# Fitting a nanobody to an acidic face of a lipocalin-like protein

This site asks a binder to cover a small hydrophobic patch without stranding the charges around it. The target is a lipocalin-like domain-containing protein from an unclassified Limnohabitans, and its strands place valines beside carboxylates, which are costly to take out of water.

Target sequence: MKPLIKPFGRRPAMLLLSLALTGCNLALSPPDCPPGQLLGADKLLGHWTVQLAGAAQPWALSLSPHPEHQGSLRGELRQGDQRYPVVADLEGREFTMEESHDGQRIAATWLGTAVHGHCGRWVQGERVVTNQAAEGFSMRRAP

Starting nanobody: EVQLVESGGGVVQPGGSLRLSCVASRIAISLIAVAWYRQTPGNQRDWLATIRVTGKKNYADSVKGRFTVSRDNAKNTVYLQMNSLRPEDTALYYCRDIFATYWGQGTLVTVSS

Folding the sequences together gives this model.
């Protein structure tokens, strides 16, 4: 009978498949977080490109450690020439950000999730403004 | 001038309870996110809990299950309910909106036998 009874598990094609598994993310950098690693808010530090569903142009977000609130982040959201202070948190994979336009009142709340398998480099969710429909957002690391 | 004022501190025995108040003036409490902090002498302030405009609440691990933050918009007040108090909870307690750069005077909580 024919040789196709060789599922191999250990040889030729399986070795090639094993190499394929190890190289599965050549289009992506190797993950910074091994499977099972918990995300800390430090994974959100730095610069982000933010795409809102209703916006023609992306927004920018910068996040740095909050000086008085361990585990929180603070930063600045930029919409063109407008700059808005923000405070953000990551709890597990749950992202929350408060956006203010006057440095005190909350103008919008962002509720999202760090997308599974991306080590906190991709967050998706909704931006909620009082008395308005929620608007989808996606944010990804900027260079 | 917008102001958040802490009150309700006092002396309690270990295992006791106390409710702190954070009363806002010149702003509706429903428009801000409010956080509670505490400080012992010689140390930085520790964050304890936050209540957001959506009603979402977050807690530091050191107080989860013992402390509860809540809001009463009619009284323009945020509360910190503290249960199962321990001597290490002795501190000066502060409330502040999450964007503020100022601290109030705080309210002192002493937990001792």
């Amino acid at each position: 009978m024919k040789p196709l009874i060789k599922p191999f598990g250990r040889r030729p094609a399986m070795l090639l498949l094993s190499l394929a598994l190890t190289g599965c993310n050549l289009a992506l950098s190797p993950p910074d977080c091994p499977p099972g690693q918990l995300l800390g808010a430090d994974k959100l530090l730095g610069h982000w490109t933010v795409q809102l569903a209703g916006a023609a142009q992306p927004w920018a977000l910068s996040l740095s450690p909050h000086p008085e609130h361990q585990g929180s982040l603070r930063g600045e959201l930029r919409q063109g020439d407008q700059r808005y202070p923000v405070v953000a948190d990551l709890e597990g994979r749950e992202f929350t950000m408060e956006e203010s336009h006057d440095g005190q009142r909350i103008a919008a709340t962002w509720l999202g999730t760090a997308v599974h398998g991306h080590c906190g480099r991709w967050v998706q969710g909704e931006r909620v403004v009082t008395n308005q429909a929620a608007e989808g957002f996606s944010m990804r690391r900027a260079p | 001038e917008v102001q958040l004022v802490e009150s309700g501190g006092g002396v309690v025995q270990p295992g006791g309870s106390l409710r702190l108040s954070c009363v806002a003036s010149r702003i509706a409490i429903s428009l801000i996110a409010v956080a509670w902090y505490r400080q012992t002498p010689g140390n930085q302030r520790d964050w304890l809990a936050t209540i957001r405009v959506t009603g979402k609440k977050n807690y530091a691990d050191s107080v989860k299950g013992r402390f509860t933050v809540s809001r009463d918009n009619a009284k323009n007040t945020v509360y910190l309910q503290m249960n199962s108090l321990r001597p290490e909870d002795t501190a000066l307690y502060y409330c502040r909106d999450i964007f503020a750069t100022y601290w109030g005077q705080g309210t002192l909580v002493t937990v001792s036998s």

Every structure and every change in binding described here comes from computation, and none has been measured. Numbering runs sequentially along each chain, with no antibody scheme. Swaps are always in the nanobody, and each candidate is built on and compared with the incumbent, the best design so far.

## Arg52→Trp and Asn58→Ser

In CDR2, Arg52 forms salt bridges with target Asp89 and Glu98 and rests on Thr96, while Asn58 hydrogen-bonds to target Glu91. With tryptophan and serine in their places, the candidate ranks far lower. It cannot be placed reliably on the target, and the effects of the two swaps cannot be separated.

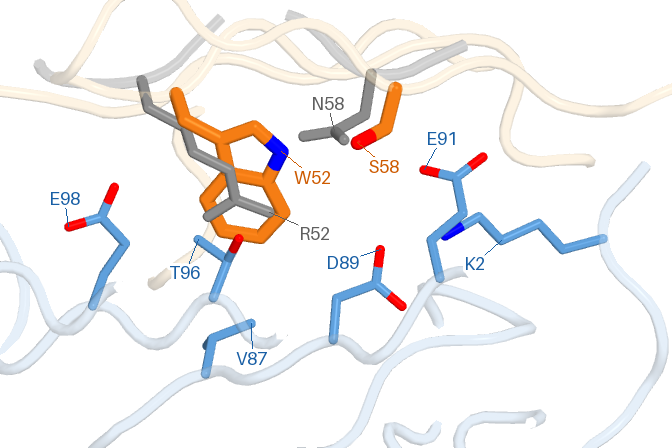
Arg52→Trp and Asn58→Ser, with old side chains gray, new ones orange and target residues, including Asp89, Glu91 and Glu98, blue. Throughout, dashed lines are the polar contacts of just the one model drawn; the text goes by what most predictions agree on, which may be fewer bonds.

## Arg52→Ser

Here Arg52 alone changes, giving up its reach to target Asp89 and Glu98 for a short serine. Predicted binding is far weaker, again without a dependable pose. The arginine probably supplies a countercharge that these acids need.

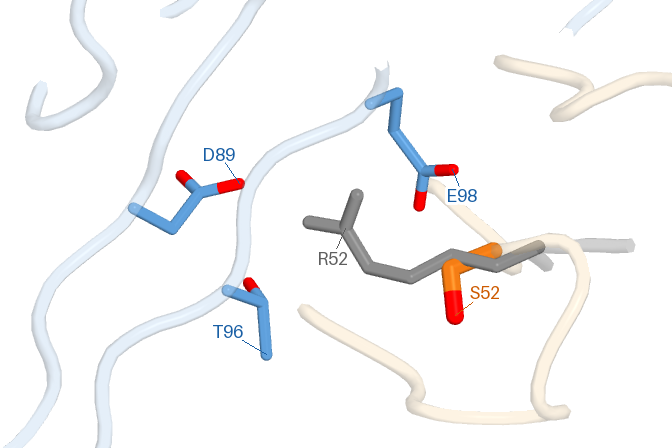
Arg52→Ser beside target Asp89, Thr96 and Glu98.

## Leu31→Tyr and Ile98→Phe

Leu31 in CDR1 lies against target Arg105 and shares a backbone hydrogen bond with Ile106; Ile98 in CDR3 touches target Val87 and Glu98. Making both aromatic lowers the ranking. The new residues keep those contacts, but binder Phe99 loses target Ile106, suggesting that added bulk disturbs nearby packing.

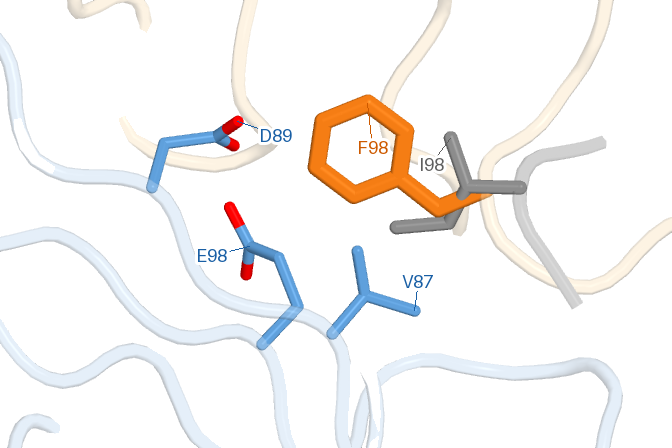
Ile98→Phe near target Val87, Asp89 and Glu98.

## Phe99→Arg

Phe99 in CDR3 nestles among target Pro85, Val86, Val87, Glu98, Ser100, Gly103 and Ile106. An arginine here is predicted to bind far more weakly, and no convincing complex emerges. Despite the acidic surroundings, this largely nonpolar spot seems a poor home for a charge.

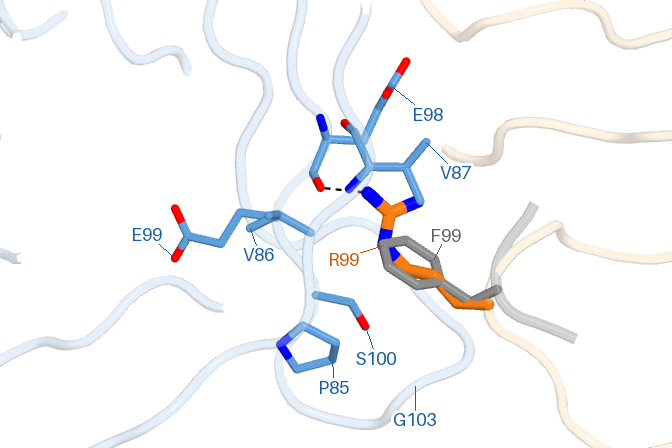
Phe99→Arg among target Pro85, Val86, Val87 and Glu98.

## Arg52→Tyr and Phe99→Tyr

Tyrosines replace both the salt-bridging Arg52 and Phe99, the ring on the hydrophobic patch. The candidate ranks far lower, with no trustworthy pose. Losing the arginine could suffice to explain this, so tyrosine at 99 cannot be judged separately.

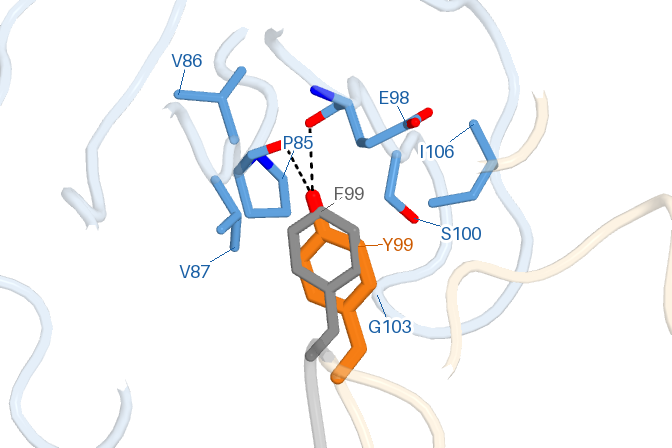
Phe99→Tyr with target Pro85, Val87, Glu98 and Ile106.

## Ala100→Ser

Ala100 in CDR3, which has no persistent contact with the target, becomes serine. This candidate ranks higher and becomes the incumbent. The serine makes no lasting contact either, though binder Lys56 now leans on target Thr96. The contacts do not really explain the gain.

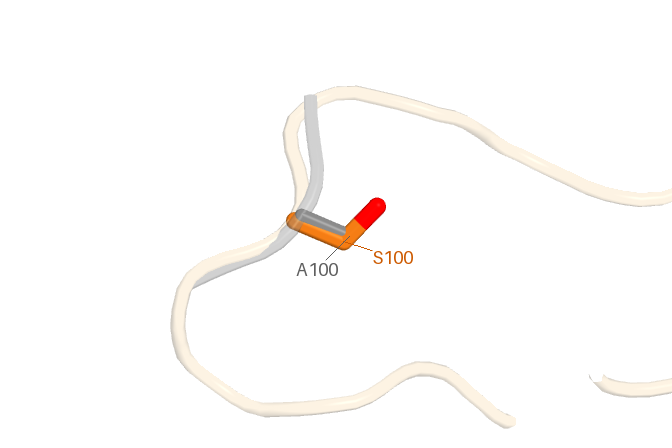
Ala100→Ser, with no target residue close enough to draw.

## Asn58→Lys

Asn58, the hydrogen-bond partner of target Glu91, gives way to lysine. The design is predicted to bind more tightly, and the swap is kept. Lys58 forms a salt bridge with target Asp89 and hydrogen-bonds to Ser72 and the Gly71 backbone, so its length and charge plausibly let it link a strand to the adjacent loop. Framework Tyr37 and Trp47 also gain contacts on that loop, while binder Ile27, Thr54 and Lys56 lose some packing.

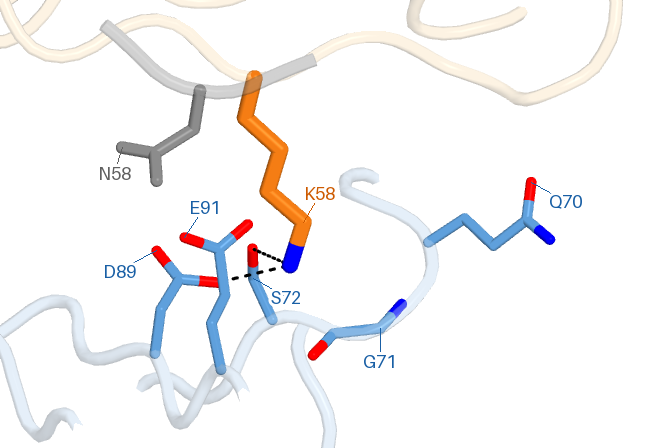
Asn58→Lys near target Gly71, Ser72, Asp89 and Glu91.

## Ile32→Leu and Val53→Lys

Ile32 in CDR1 touches target Gln104. Val53 in CDR2 sits against target Glu98 and Ile106, with a backbone hydrogen bond to Glu98. Swapped to leucine and lysine, the pair ranks higher, and both join Ser100 and Lys58 in the incumbent.

Leu32 still meets Gln104. Lys53 retains the backbone bond and the Ile106 contact but no longer lies against Glu98, and binder Thr54 regains target Thr109. Extra positive charge may suit this acidic face, but Lys53 shows no salt bridge, and either swap could be responsible.

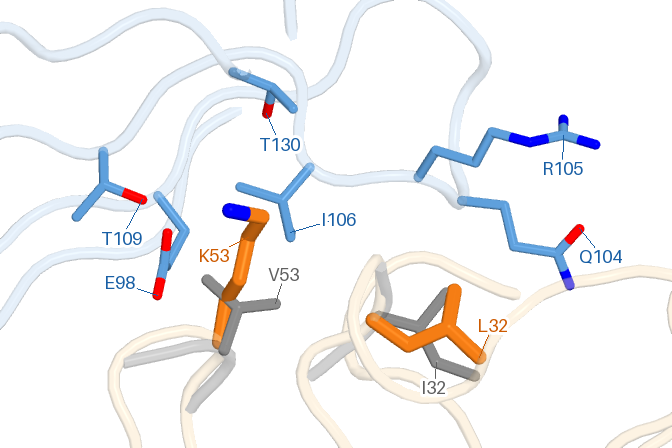
Val53→Lys and Ile32→Leu with target Glu98, Gln104, Ile106 and Thr109.

## Leu32→Val and Ala33→Asn

Leu32, against target Gln104, shrinks to valine, while Ala33, which only grazes target Ile106, grows to asparagine. Predicted binding falls sharply. Asn33 gains a hydrogen bond to target Glu98, but Val32 scarcely reaches Gln104, and hydrogen bonds from binder Lys53 to Glu98 and binder Asp97 to Gln104 disappear. The new polar contact apparently fails to repay what is disrupted.

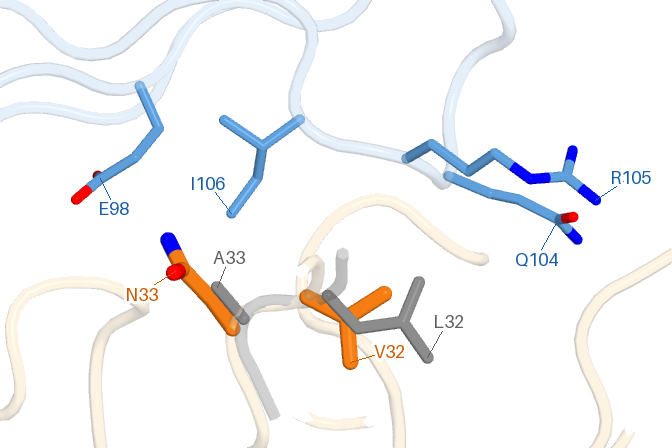
Ala33→Asn and Leu32→Val facing target Glu98, Gln104 and Ile106.

## Val34→Ile

Val34 in CDR1 has no regular partner on the target. Enlarging it to isoleucine leaves the ranking essentially unchanged, and the incumbent stays. Ile34 finds no partner either, which probably explains the indifference.

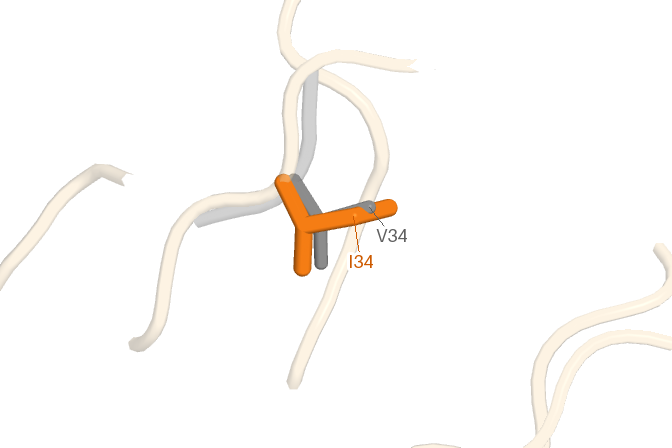
Val34→Ile, with no target residue within drawing range.

## Ala35→Asn and Lys58→His

Ala35 in CDR1 just brushes target His69, whereas Lys58 engages target Gly71, Ser72 and Asp89. With asparagine and histidine, the candidate is predicted to bind far more weakly. Asn35 adds little contact, His58 only skims target Glu91, and binder Tyr37 loses its hydrogen bond to His69. A shorter, mostly neutral histidine seems unable to sustain the lysine's network, though Asn35 may share the blame.

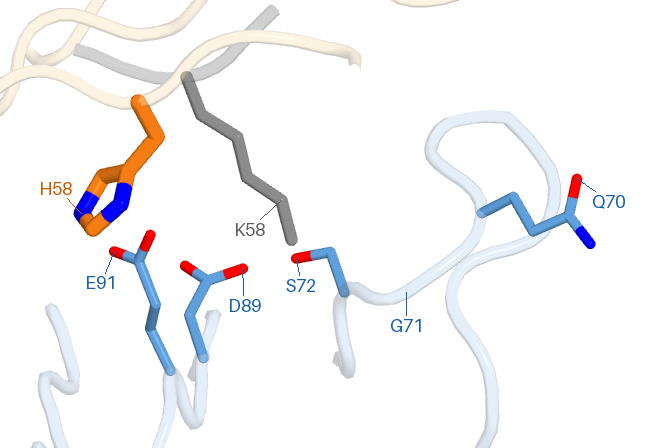
Lys58→His beside target Gly71, Ser72, Asp89 and Glu91.

## Ile27→Asp and Arg96→Tyr

Ile27 in CDR1 now rests on target Arg105, and Arg96 in CDR3 forms a salt bridge with target Glu68. Substituting aspartate and tyrosine ranks far lower. Asp27 hardly reaches Arg105, while Tyr96 touches and hydrogen-bonds to Glu68 without balancing its charge. Binder Asp97 also lets go of target Gln104, so the damage may arise at either position.

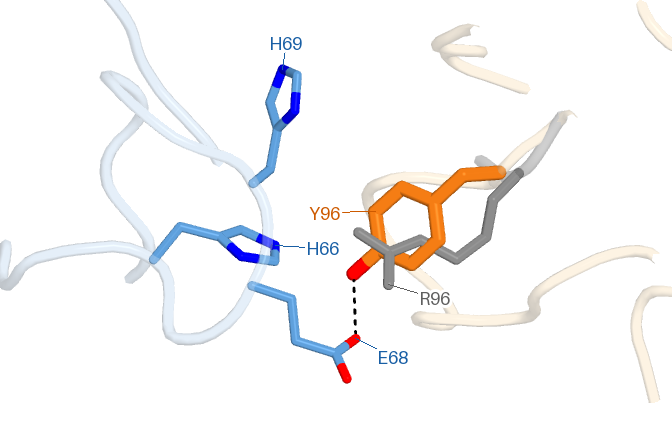
Arg96→Tyr near target His66, Glu68 and His69, with the old binder laid onto the new pose.

## Leu31→Tyr

Leu31, whose steady contact in the incumbent is its backbone bond to target Ile106, now becomes tyrosine by itself. Predicted binding is about the same, so leucine stays. Tyr31 preserves the bond, which needs no particular side chain, and lies against target Arg105. This points toward Ile98→Phe as the liability in the earlier pair, although the background has since changed.

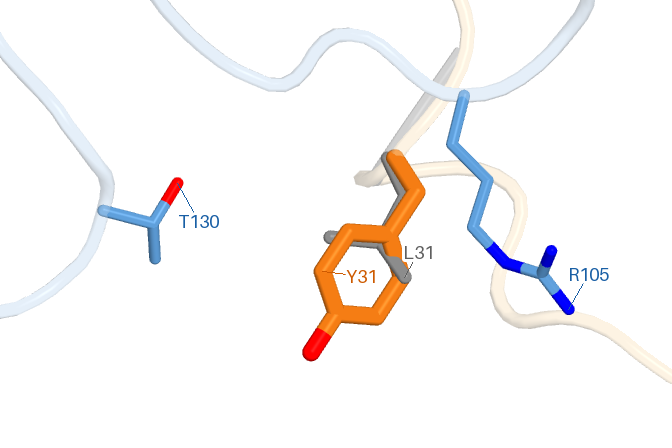
Leu31→Tyr next to target Arg105 and Thr130.

## Arg96→Gln

Arg96, paired with target Glu68, is replaced by neutral glutamine. The candidate ranks lower. Gln96 has no stable hold on the target, and polar contacts rearrange elsewhere. Together with the tyrosine candidate, this suggests that a positive charge opposite Glu68 matters.

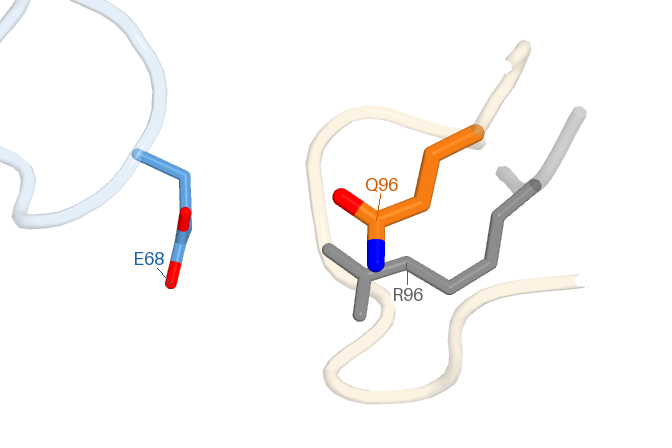
Arg96→Gln opposite target Glu68.

## Lys56→His

Lys56 in CDR2 bridges to target Glu91 and Glu94 and touches Thr96. A histidine here ranks about level with the incumbent and is not adopted. It makes only glancing contact with Glu91 and Thr96, so the lost salt bridges seem worth little, perhaps because water competes well for those charges.

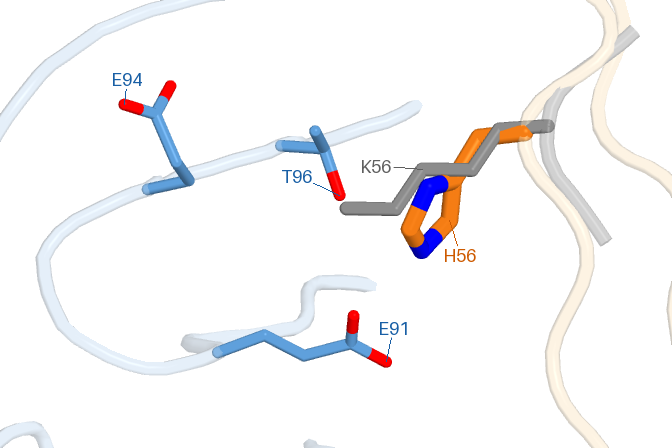
Lys56→His near target Glu91, Glu94 and Thr96.

## Ile27→Glu

Ile27, lying on target Arg105, becomes glutamate. Predicted binding hardly moves, and the incumbent stands. Glu27 keeps the packing and adds a salt bridge to Arg105, whose benefit may be cancelled by the cost of shedding water.

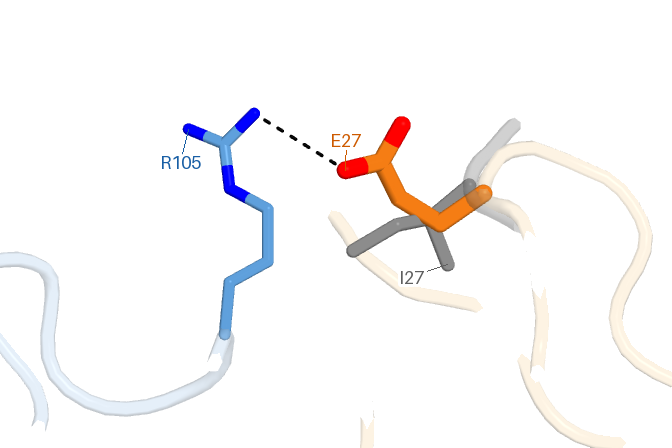
Ile27→Glu beside target Arg105.

## Ile27→Leu

The same Ile27, against target Arg105, is exchanged for its isomer leucine. The two rank about equally, and isoleucine is retained. Leu27 also rests on Arg105, suggesting that this contact is undemanding about shape.

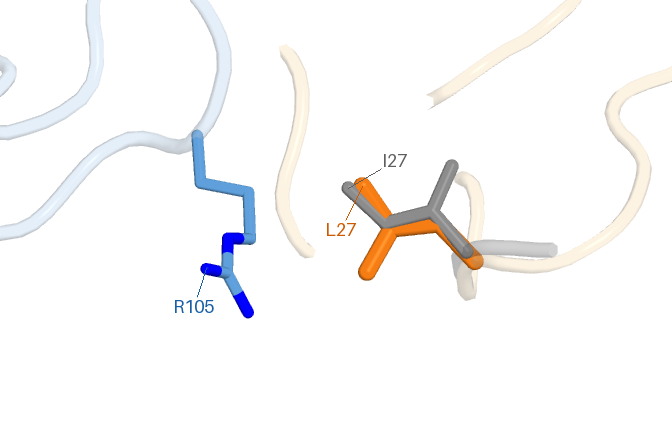
Ile27→Leu beside target Arg105.

## What this target wants

The best design carries Ile32→Leu, Val53→Lys, Asn58→Lys and Ala100→Ser. It is predicted to bind far more tightly than the starting nanobody, and its interface is modelled with confidence.

Final nanobody: EVQLVESGGGVVQPGGSLRLSCVASRIAISLLAVAWYRQTPGNQRDWLATIRKTGKKKYADSVKGRFTVSRDNAKNTVYLQMNSLRPEDTALYYCRDIFSTYWGQGTLVTVSS

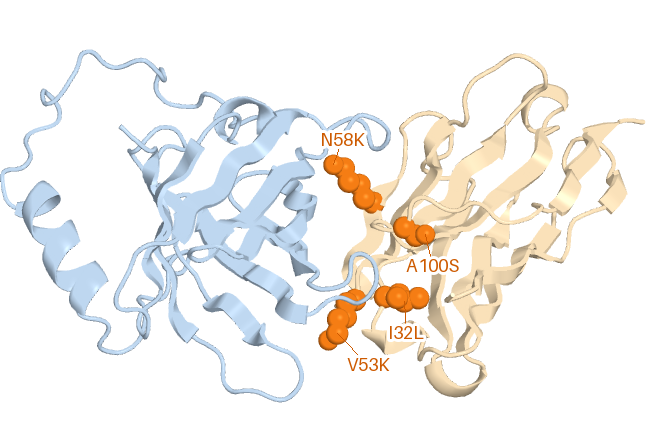
The final complex, with the target pale blue, the binder pale orange and side chains that differ from the start as orange spheres.

The predictions favor a nonpolar core flanked by long, well-placed cations. Binder Phe99 covers the target patch around Pro85, Val87 and Ile106, with Ile98 alongside. Binder Arg52 and Lys58 converge on target Asp89, the lysine also reaching Gly71 and Ser72, and binder Arg96 answers target Glu68. Leu32 and Lys53 are favored as a pair, and the binder's Ser100 for reasons the contacts leave open.

The models argue against removing the charge at binder positions 52, 58 or 96 and against putting arginine at 99. With less certainty, since the swaps come in pairs, they also disfavor a bulkier ring at 98 and changes that loosen the hold on target Gln104. Binder positions 27, 31, 34 and 56 tolerate the single swaps tried, even when a salt bridge comes or goes, so a charge appears to earn its predicted value mainly through where it sits.